The target is the DUF6968 domain-containing protein from Sorangium cellulosum.

Target sequence: MYDVRVEDIVAERELVFRESGSELDQPVVVRLGRPHLGEHAPNYTIYYEIQGPGDALYTYFAAGVDSMQALVLVFVAVNAHLDRLKQGGRLSWLDAEDLGFPTGC

Starting binder: MKKLSKEVIEEMVRQFILGVEDIDEKEIKELVELLQQPKNPETDKKLIKVLKKFKKYFPSKSDFKNFAIFIYHYYGGYKNPELKKLFKELLNE

Co-folded model of the target and the binder:
């Protein structure tokens, strides 16, 4: 799980990160893998990665009883990581603070 | 067949507390076992109580909120109006 690269990427988004106190813009790329049956069917697993800023790479997963639940959960997990990045700087997408991912409960 | 293994649930929980020192393993086990149980009014009430124990592992209210939202969606809490209300109260404490 840790340090596993996402295979079969089905979606990605490039964000811009600017560290607090810096004028340097750095890419942050969110990638989602194809939902697939886990080792212990009937669960579905989606690996995701967040690459950047710099050389940072965060790879993990979300799982659900079906692929729809896994999709809901993977966006929650992605938002959680992105919110942690915002503690050290500013993230934007298409020059806006709204990153365009589904949010809320 | 409608639930994930304890190992998968635990891995998903642990992703939110990576790097936290002095984790009480009994609390992780308690949450994981709760998430594997069939849902009923008793487990609904326990979910809120157990989630409150995890507040101490998060450096900010926002980080705890994201964790709690994840668990809530996995649990399916949005299907129960009374649990949704208790959950919103938890997030605003």
């Amino acid at each position: 799980m840790y340090d596993v690269r996402v295979e079969d990427i089905v979606a990605e988004r490039e964000l811009v990160f600017r560290e607090s106190g810096s004028e340097l813009d750095q890419p942050v790329v969110v990638r989602l893998g194809r939902p697939h049956l886990g080792e212990h069917a009937p669960n579905y697993t989606i690996y995701y990665e967040i690459q950047g800023p710099g050389d940072a790479l965060y790879t993990y997963f979300a799982a659900g009883v079906d692929s729809m639940q896994a999709l809901v959960l993977v966006f929650v997990a992605v938002n959680a990581h992105l919110d942690r990045l915002k503690q050290g700087g500013r993230l934007s997408w298409l020059d806006a603070e709204d990153l365009g991912f589904p949010t809320g409960c | 067949m409608k639930k994930l293994s304890k190992e998968v649930i635990e891995e998903m929980v642990r992703q939110f507390i990576l790097g936290v020192e002095d984790i009480d393993e009994k609390e992780i086990k308690e949450l994981v076992e709760l998430l594997q149980q069939p849902k009923n009014p008793e487990t609904d009430k326990k979910l809120i109580k157990v989630l409150k124990k995890f507040k101490k592992y998060f450096p900010s209210k926002s980080d705890f909120k994201n964790f709690a939202i994840f668990i809530y969606h996995y649990y399916g809490g949005y299907k129960n109006p009374e649990l949704k209300k208790l959950f919103k109260e938890l997030l605003n404490e």

All structures and binding changes here are computational predictions, not measurements.

The M12W variant is predicted to bind the target far worse than the starting design, our initial reference. Met12, in the binder's first helix, lies against the target's Phe61, Ala62 and Ala63, and with tryptophan there is no reliable placement of the binder. The site probably demands a particular shape, which flexible methionine can adopt and a rigid indole cannot.

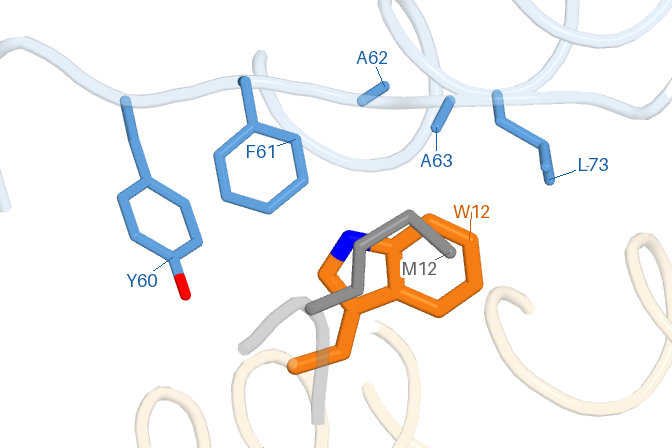
M12W beside target residues Tyr60 to Ala63 and Leu73, with the old side chain in gray, the new one in orange and the target in blue. Throughout, dashed lines are the polar contacts of just the one model drawn; the text follows the consensus of the predictions, so the two can differ.

Relative to the reference, M12F makes a much poorer binder in the prediction. Again, no dependable complex emerges. Phenylalanine is smaller than tryptophan and still hydrophobic, so hydrophobicity alone seems insufficient against this target strand.

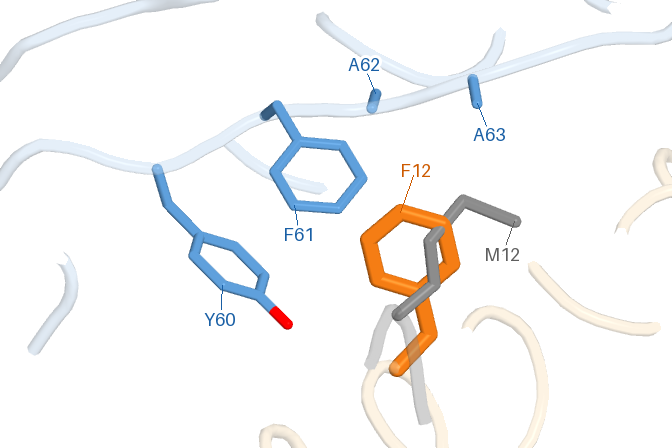
M12F next to the target's Tyr60, Phe61, Ala62 and Ala63.

Predicted binding after Q15V is worse than that of the reference. The binder's Gln15 hydrogen bonds to target Tyr48 and the backbone of target Phe61, while resting against Tyr60. Valine keeps only the Tyr60 contact. Its side chain is short and cannot hydrogen bond, which likely explains the loss.

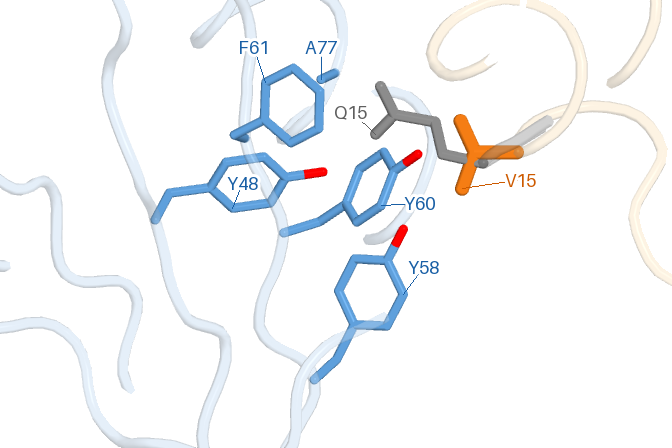
Q15V with target residues Tyr48, Tyr58, Tyr60, Phe61 and Ala77.

With K2I and K3H together, the modelled association seems to hold, and the reference stays. Both lysines sit in the binder's N-terminal loop and only graze target Val65. Ile2 settles against target Pro42 and His3 brushes it, apparently trading one peripheral contact for another.

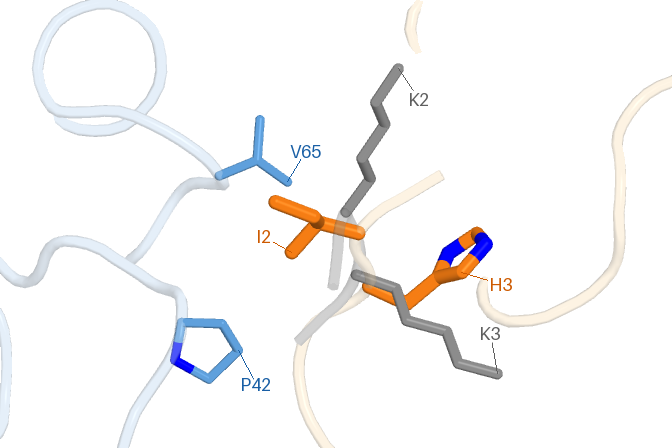
K2I and K3H near the target's Pro42 and Val65.

The variant combining E11K and F70K is expected to bind far worse. In the reference, the binder's Glu11 touches target Phe61 and hydrogen bonds through its backbone to Tyr60, while Phe70, in the fourth helix, covers the target's Leu73, Val76 and Ala77. The variant has no trustworthy binding position. A charge on that hydrophobic patch is a plausible cause, but the charge reversal at position 11 could also contribute.

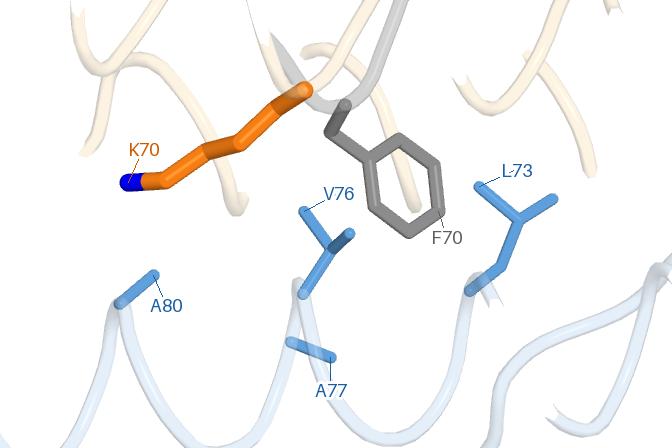
F70K with the target's Leu73, Val76, Ala77 and Ala80.

M12S with F16Y gives a much poorer predicted binder, again without a well-defined complex. The binder's Phe16, in the first helix, normally sits against target Ala80 and makes a backbone hydrogen bond to Arg84. Serine is probably too short to replace methionine along the target strand, though this pair cannot separate the two effects.

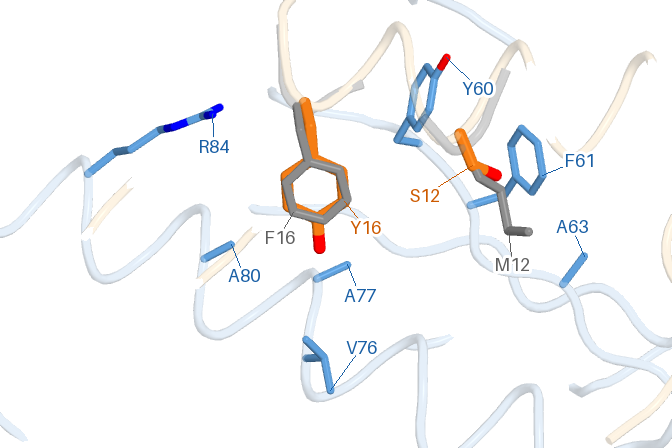
F16Y and M12S laid onto the earlier design's pose, with target residues including Phe61, Ala63, Ala80 and Arg84.

Computed binding after L4Y and D63E falls far below that of the reference. The binder's Leu4, in the N-terminal loop, nestles against target Asn43, Ala63 and Gly64. Its Asp63, in the fourth helix, forms a salt bridge with target Arg84 and a hydrogen bond with Gln87. The variant cannot be placed with confidence, and either the bulkier ring or the longer acid could be responsible.

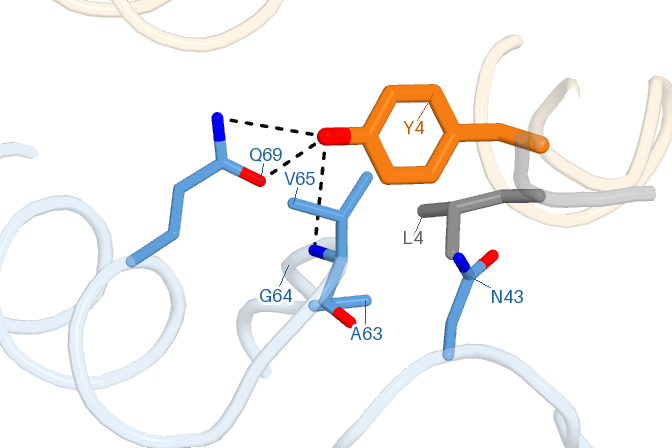
L4Y among the target's Asn43, Ala63, Gly64, Val65 and Gln69.

With N66Q, the predicted association deteriorates sharply, leaving no credible bound arrangement. Asn66, in the binder's fourth helix, lies against target Ala80 and hydrogen bonds to Asp83. Glutamine offers the same amide one carbon farther out, so the spacing here is probably tight.

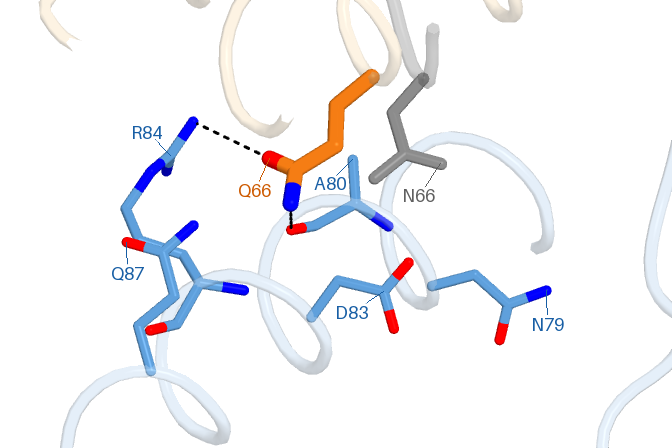
N66Q with target residues Asn79, Ala80, Asp83, Arg84 and Gln87.

The V8S variant is predicted to bind worse. Val8, in the binder's first helix, presses against target Phe61, whereas serine only skims Phe61 and His40. The binder's Asp63 also loses its salt bridge to target Arg84, and its Ile69 leaves target Val76. A small hydrophobic side chain here may help seat the whole binder.

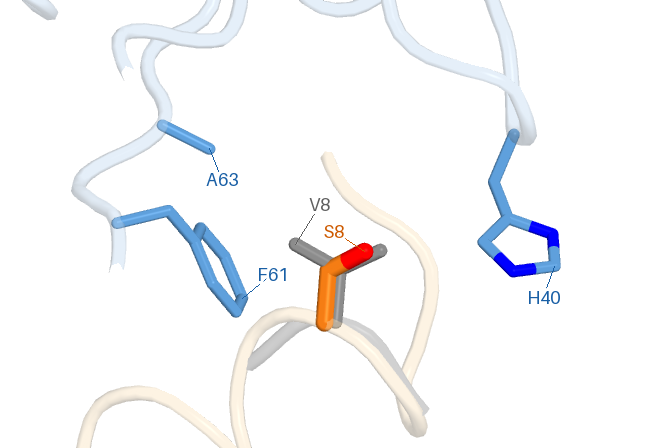
V8S beside the target's His40, Phe61 and Ala63.

Relative to the reference, F16H makes a poorer binder in the model. Histidine touches target Ala77 but gives up the contacts with Ala80 and Arg84. The binder's Glu11 and Gln15 gain hydrogen bonds to target Tyr60 and Tyr58, but the Gln15 bond to Phe61, the Asp63 salt bridge and the Phe70 contact with Ala77 disappear. The smaller, more polar ring probably covers this alanine-rich surface less well.

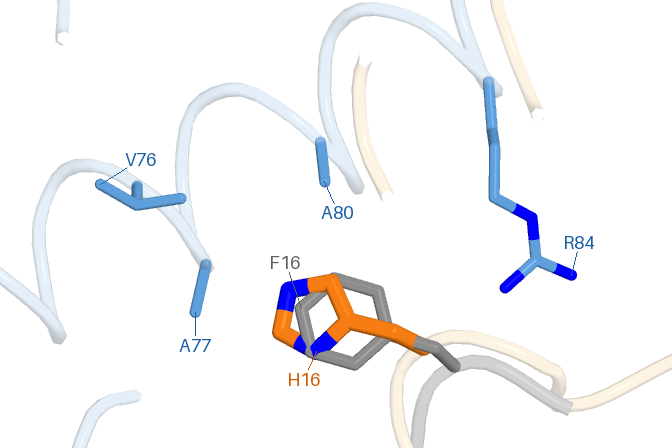
F16H with the target's Val76, Ala77, Ala80 and Arg84.

Predicted binding after E27L is better, and this variant becomes the reference. Position 27 is in the binder's second helix, and neither residue makes lasting contact with the target. Elsewhere, the binder's Phe16 gains target Ala77 as Phe70 loses it, while Gln15 and Asp63 drop their hydrogen bonds to target Phe61 and Gln87. These contacts do not explain the gain, which may come indirectly from the binder's own fold.

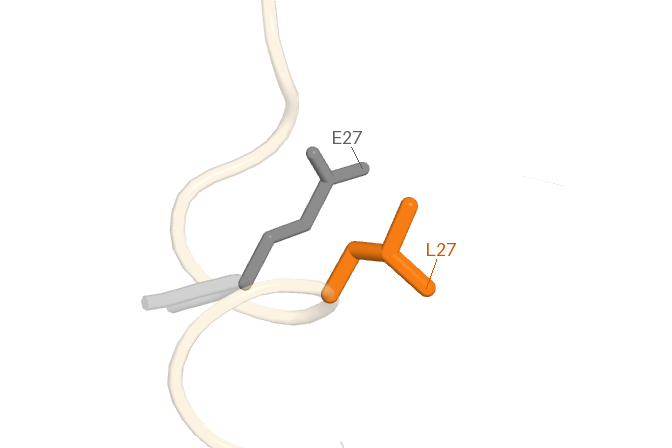
E27L, with no target residue close enough to be drawn.

With M12Q added to the new reference, the modelled association weakens. Glutamine hydrogen bonds to the backbone of target Phe61 but loses methionine's packing along Phe61 to Ala63. The binder's N-terminal loop gains backbone hydrogen bonds to target Asn43, while its Leu4, Phe16 and Tyr74 lose contacts with target Ala63, Ala77 and Gln69, respectively. The new polar contacts apparently cannot make up for what is lost.

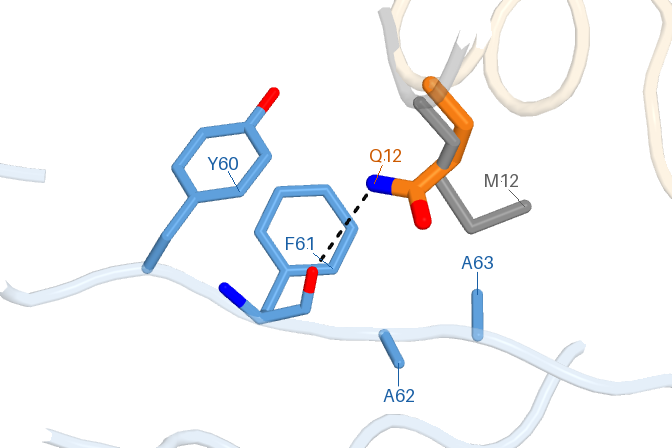
M12Q next to target residues Tyr60 to Ala63.

The M12L variant is expected to bind far worse. Leucine reaches target Phe61 but not Ala62 or Ala63. The binder's His73 and Phe87 pick up the target's Gly104 and Cys105, but its Leu4, Phe70 and Tyr72 lose Val65, Val76 and Cys105, respectively. Taken together, the mutations at position 12 suggest a need for a long, unbranched, nonpolar side chain.

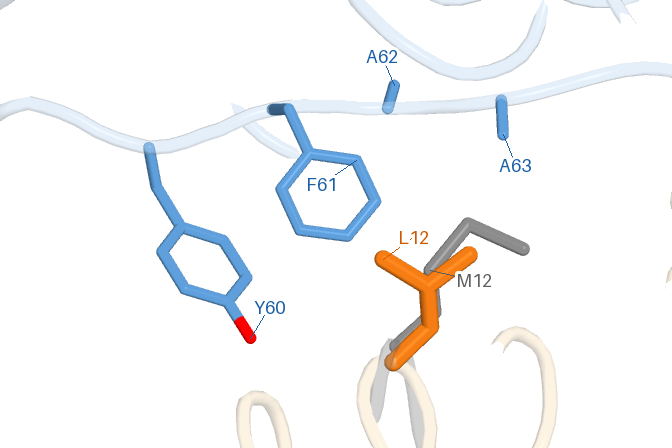
M12L with the target's Tyr60, Phe61, Ala62 and Ala63.

K2F together with Y72M makes a poorer predicted binder. In the current reference, Lys2 lies against target Pro42 and Val65, and phenylalanine keeps only Pro42. The binder's Tyr72, in the fourth helix, contacts target Cys105, which methionine fails to hold. Either loss could matter, and new contacts from the binder's Gln15 and His73 do not seem to compensate.

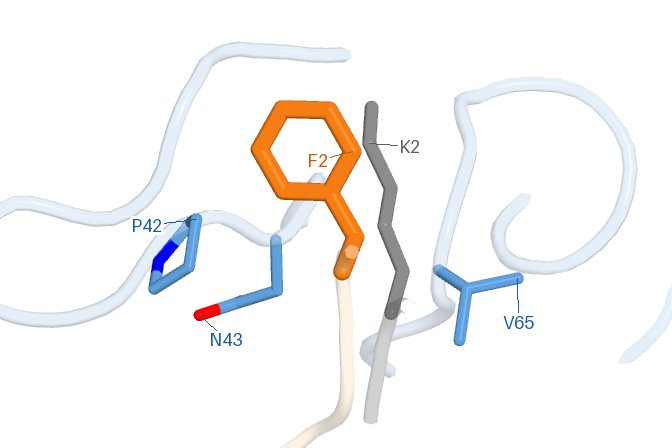
K2F near the target's Pro42, Asn43 and Val65.

Computed binding after S60V is better, so it joins E27L in the reference. Ser60, in the loop before the binder's fourth helix, hardly reaches target Gln87, whereas valine packs against it. The binder's Asp63 regains its hydrogen bond to Gln87, and Glu11 gains one to target Tyr60. The added nonpolar surface probably steadies this edge of the interface.

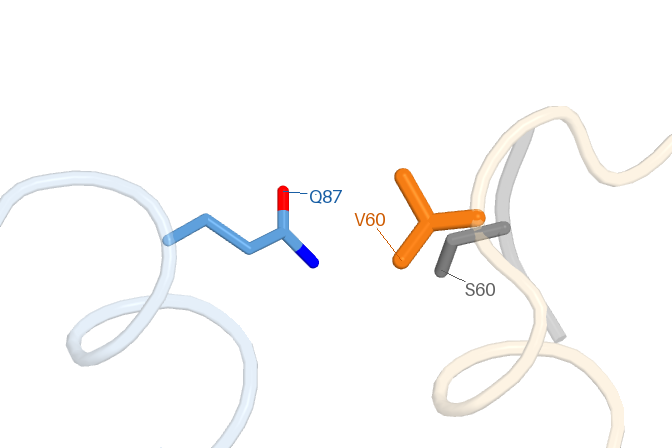
S60V beside the target's Gln87.

With L18V, the predicted association seems to hold, and the mutation is not carried forward. Leucine and valine in this binder loop both only brush target Arg84. The binder's Asp63 gains contact with Arg84, while Glu11 loses a hydrogen bond to target Tyr60 and Phe16 loses Val76, apparently an even trade.

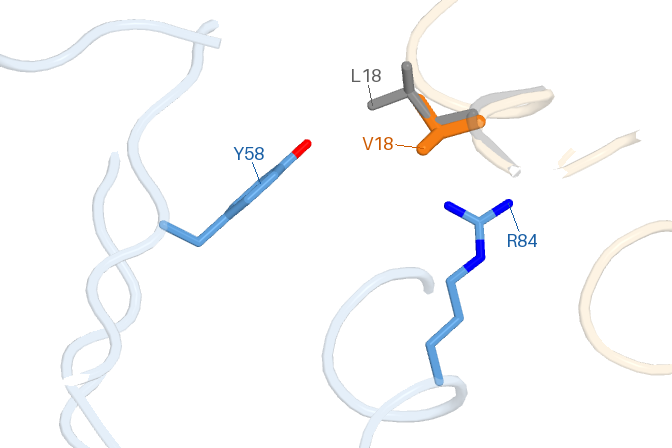
L18V with the target's Tyr58 and Arg84.

The variant carrying F16Y and S62T is predicted to bind better and becomes the reference. Tyrosine keeps the ring contacts that Phe16 now makes with target Val76, Ala77 and Ala80, and it hydrogen bonds to the backbone of Ala77 in place of the earlier bond to Arg84. In the binder's fourth helix, Ser62 grazes target Asp83 and Gln87, and threonine only Gln87. Tyr16 looks the likelier contributor, though neither mutation is tested alone. Its success in this pair also suggests that M12S was the problem in the earlier combination.

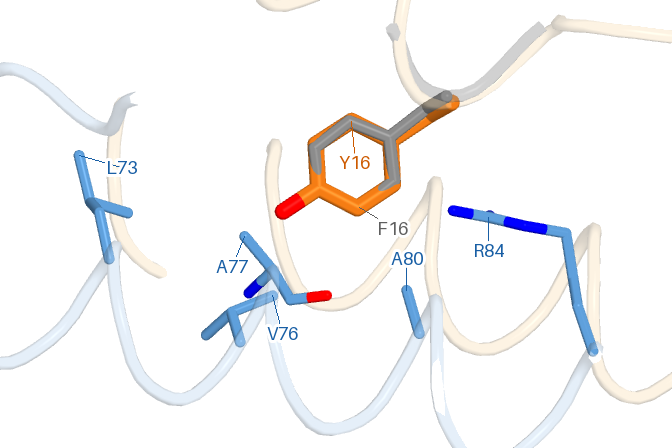
F16Y among the target's Leu73, Val76, Ala77, Ala80 and Arg84.

The best design overall carries F16Y, E27L, S60V and S62T, and is predicted to bind far better than the start, with a confidently modelled interface.

Final binder: MKKLSKEVIEEMVRQYILGVEDIDEKLIKELVELLQQPKNPETDKKLIKVLKKFKKYFPVKTDFKNFAIFIYHYYGGYKNPELKKLFKELLNE

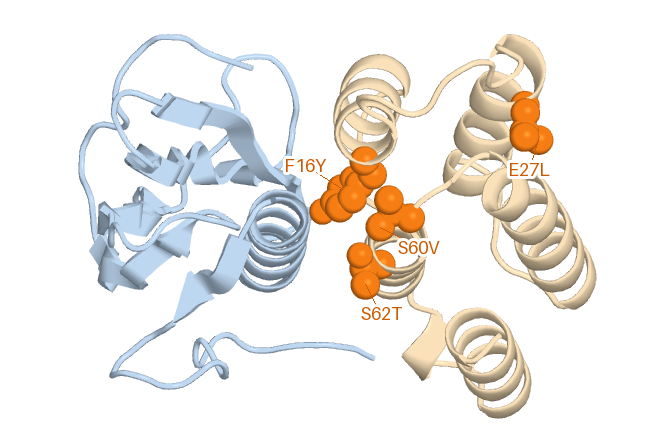
The final complex, with the target in pale blue, the binder in pale orange and the side chains that differ from the start as orange spheres.

The predictions favor a binder that covers the target's strand around Phe61 and its helix from Gln69 to Gln87. Along the strand, they favor the binder's Met12, a small hydrophobic residue such as Val8, and Gln15 to hydrogen bond with the target's Tyr48 and Tyr58. Against the helix, they favor tyrosine or phenylalanine at binder position 16, the short amide of Asn66 facing target Asp83, and Val60 against target Gln87. Leu27 is favored too, despite lying outside the interface. The binder's Leu4, Asp63, Phe70 and Tyr72 also contact the target and look worth keeping, although they are only changed in pairs, while positions 2, 3 and 18 show some tolerance.

The changes to avoid, on these predictions, are aromatic, branched or polar replacements for Met12, serine at position 8, valine at 15, histidine at 16, a longer amide at 66 and, less certainly, a charge at 70.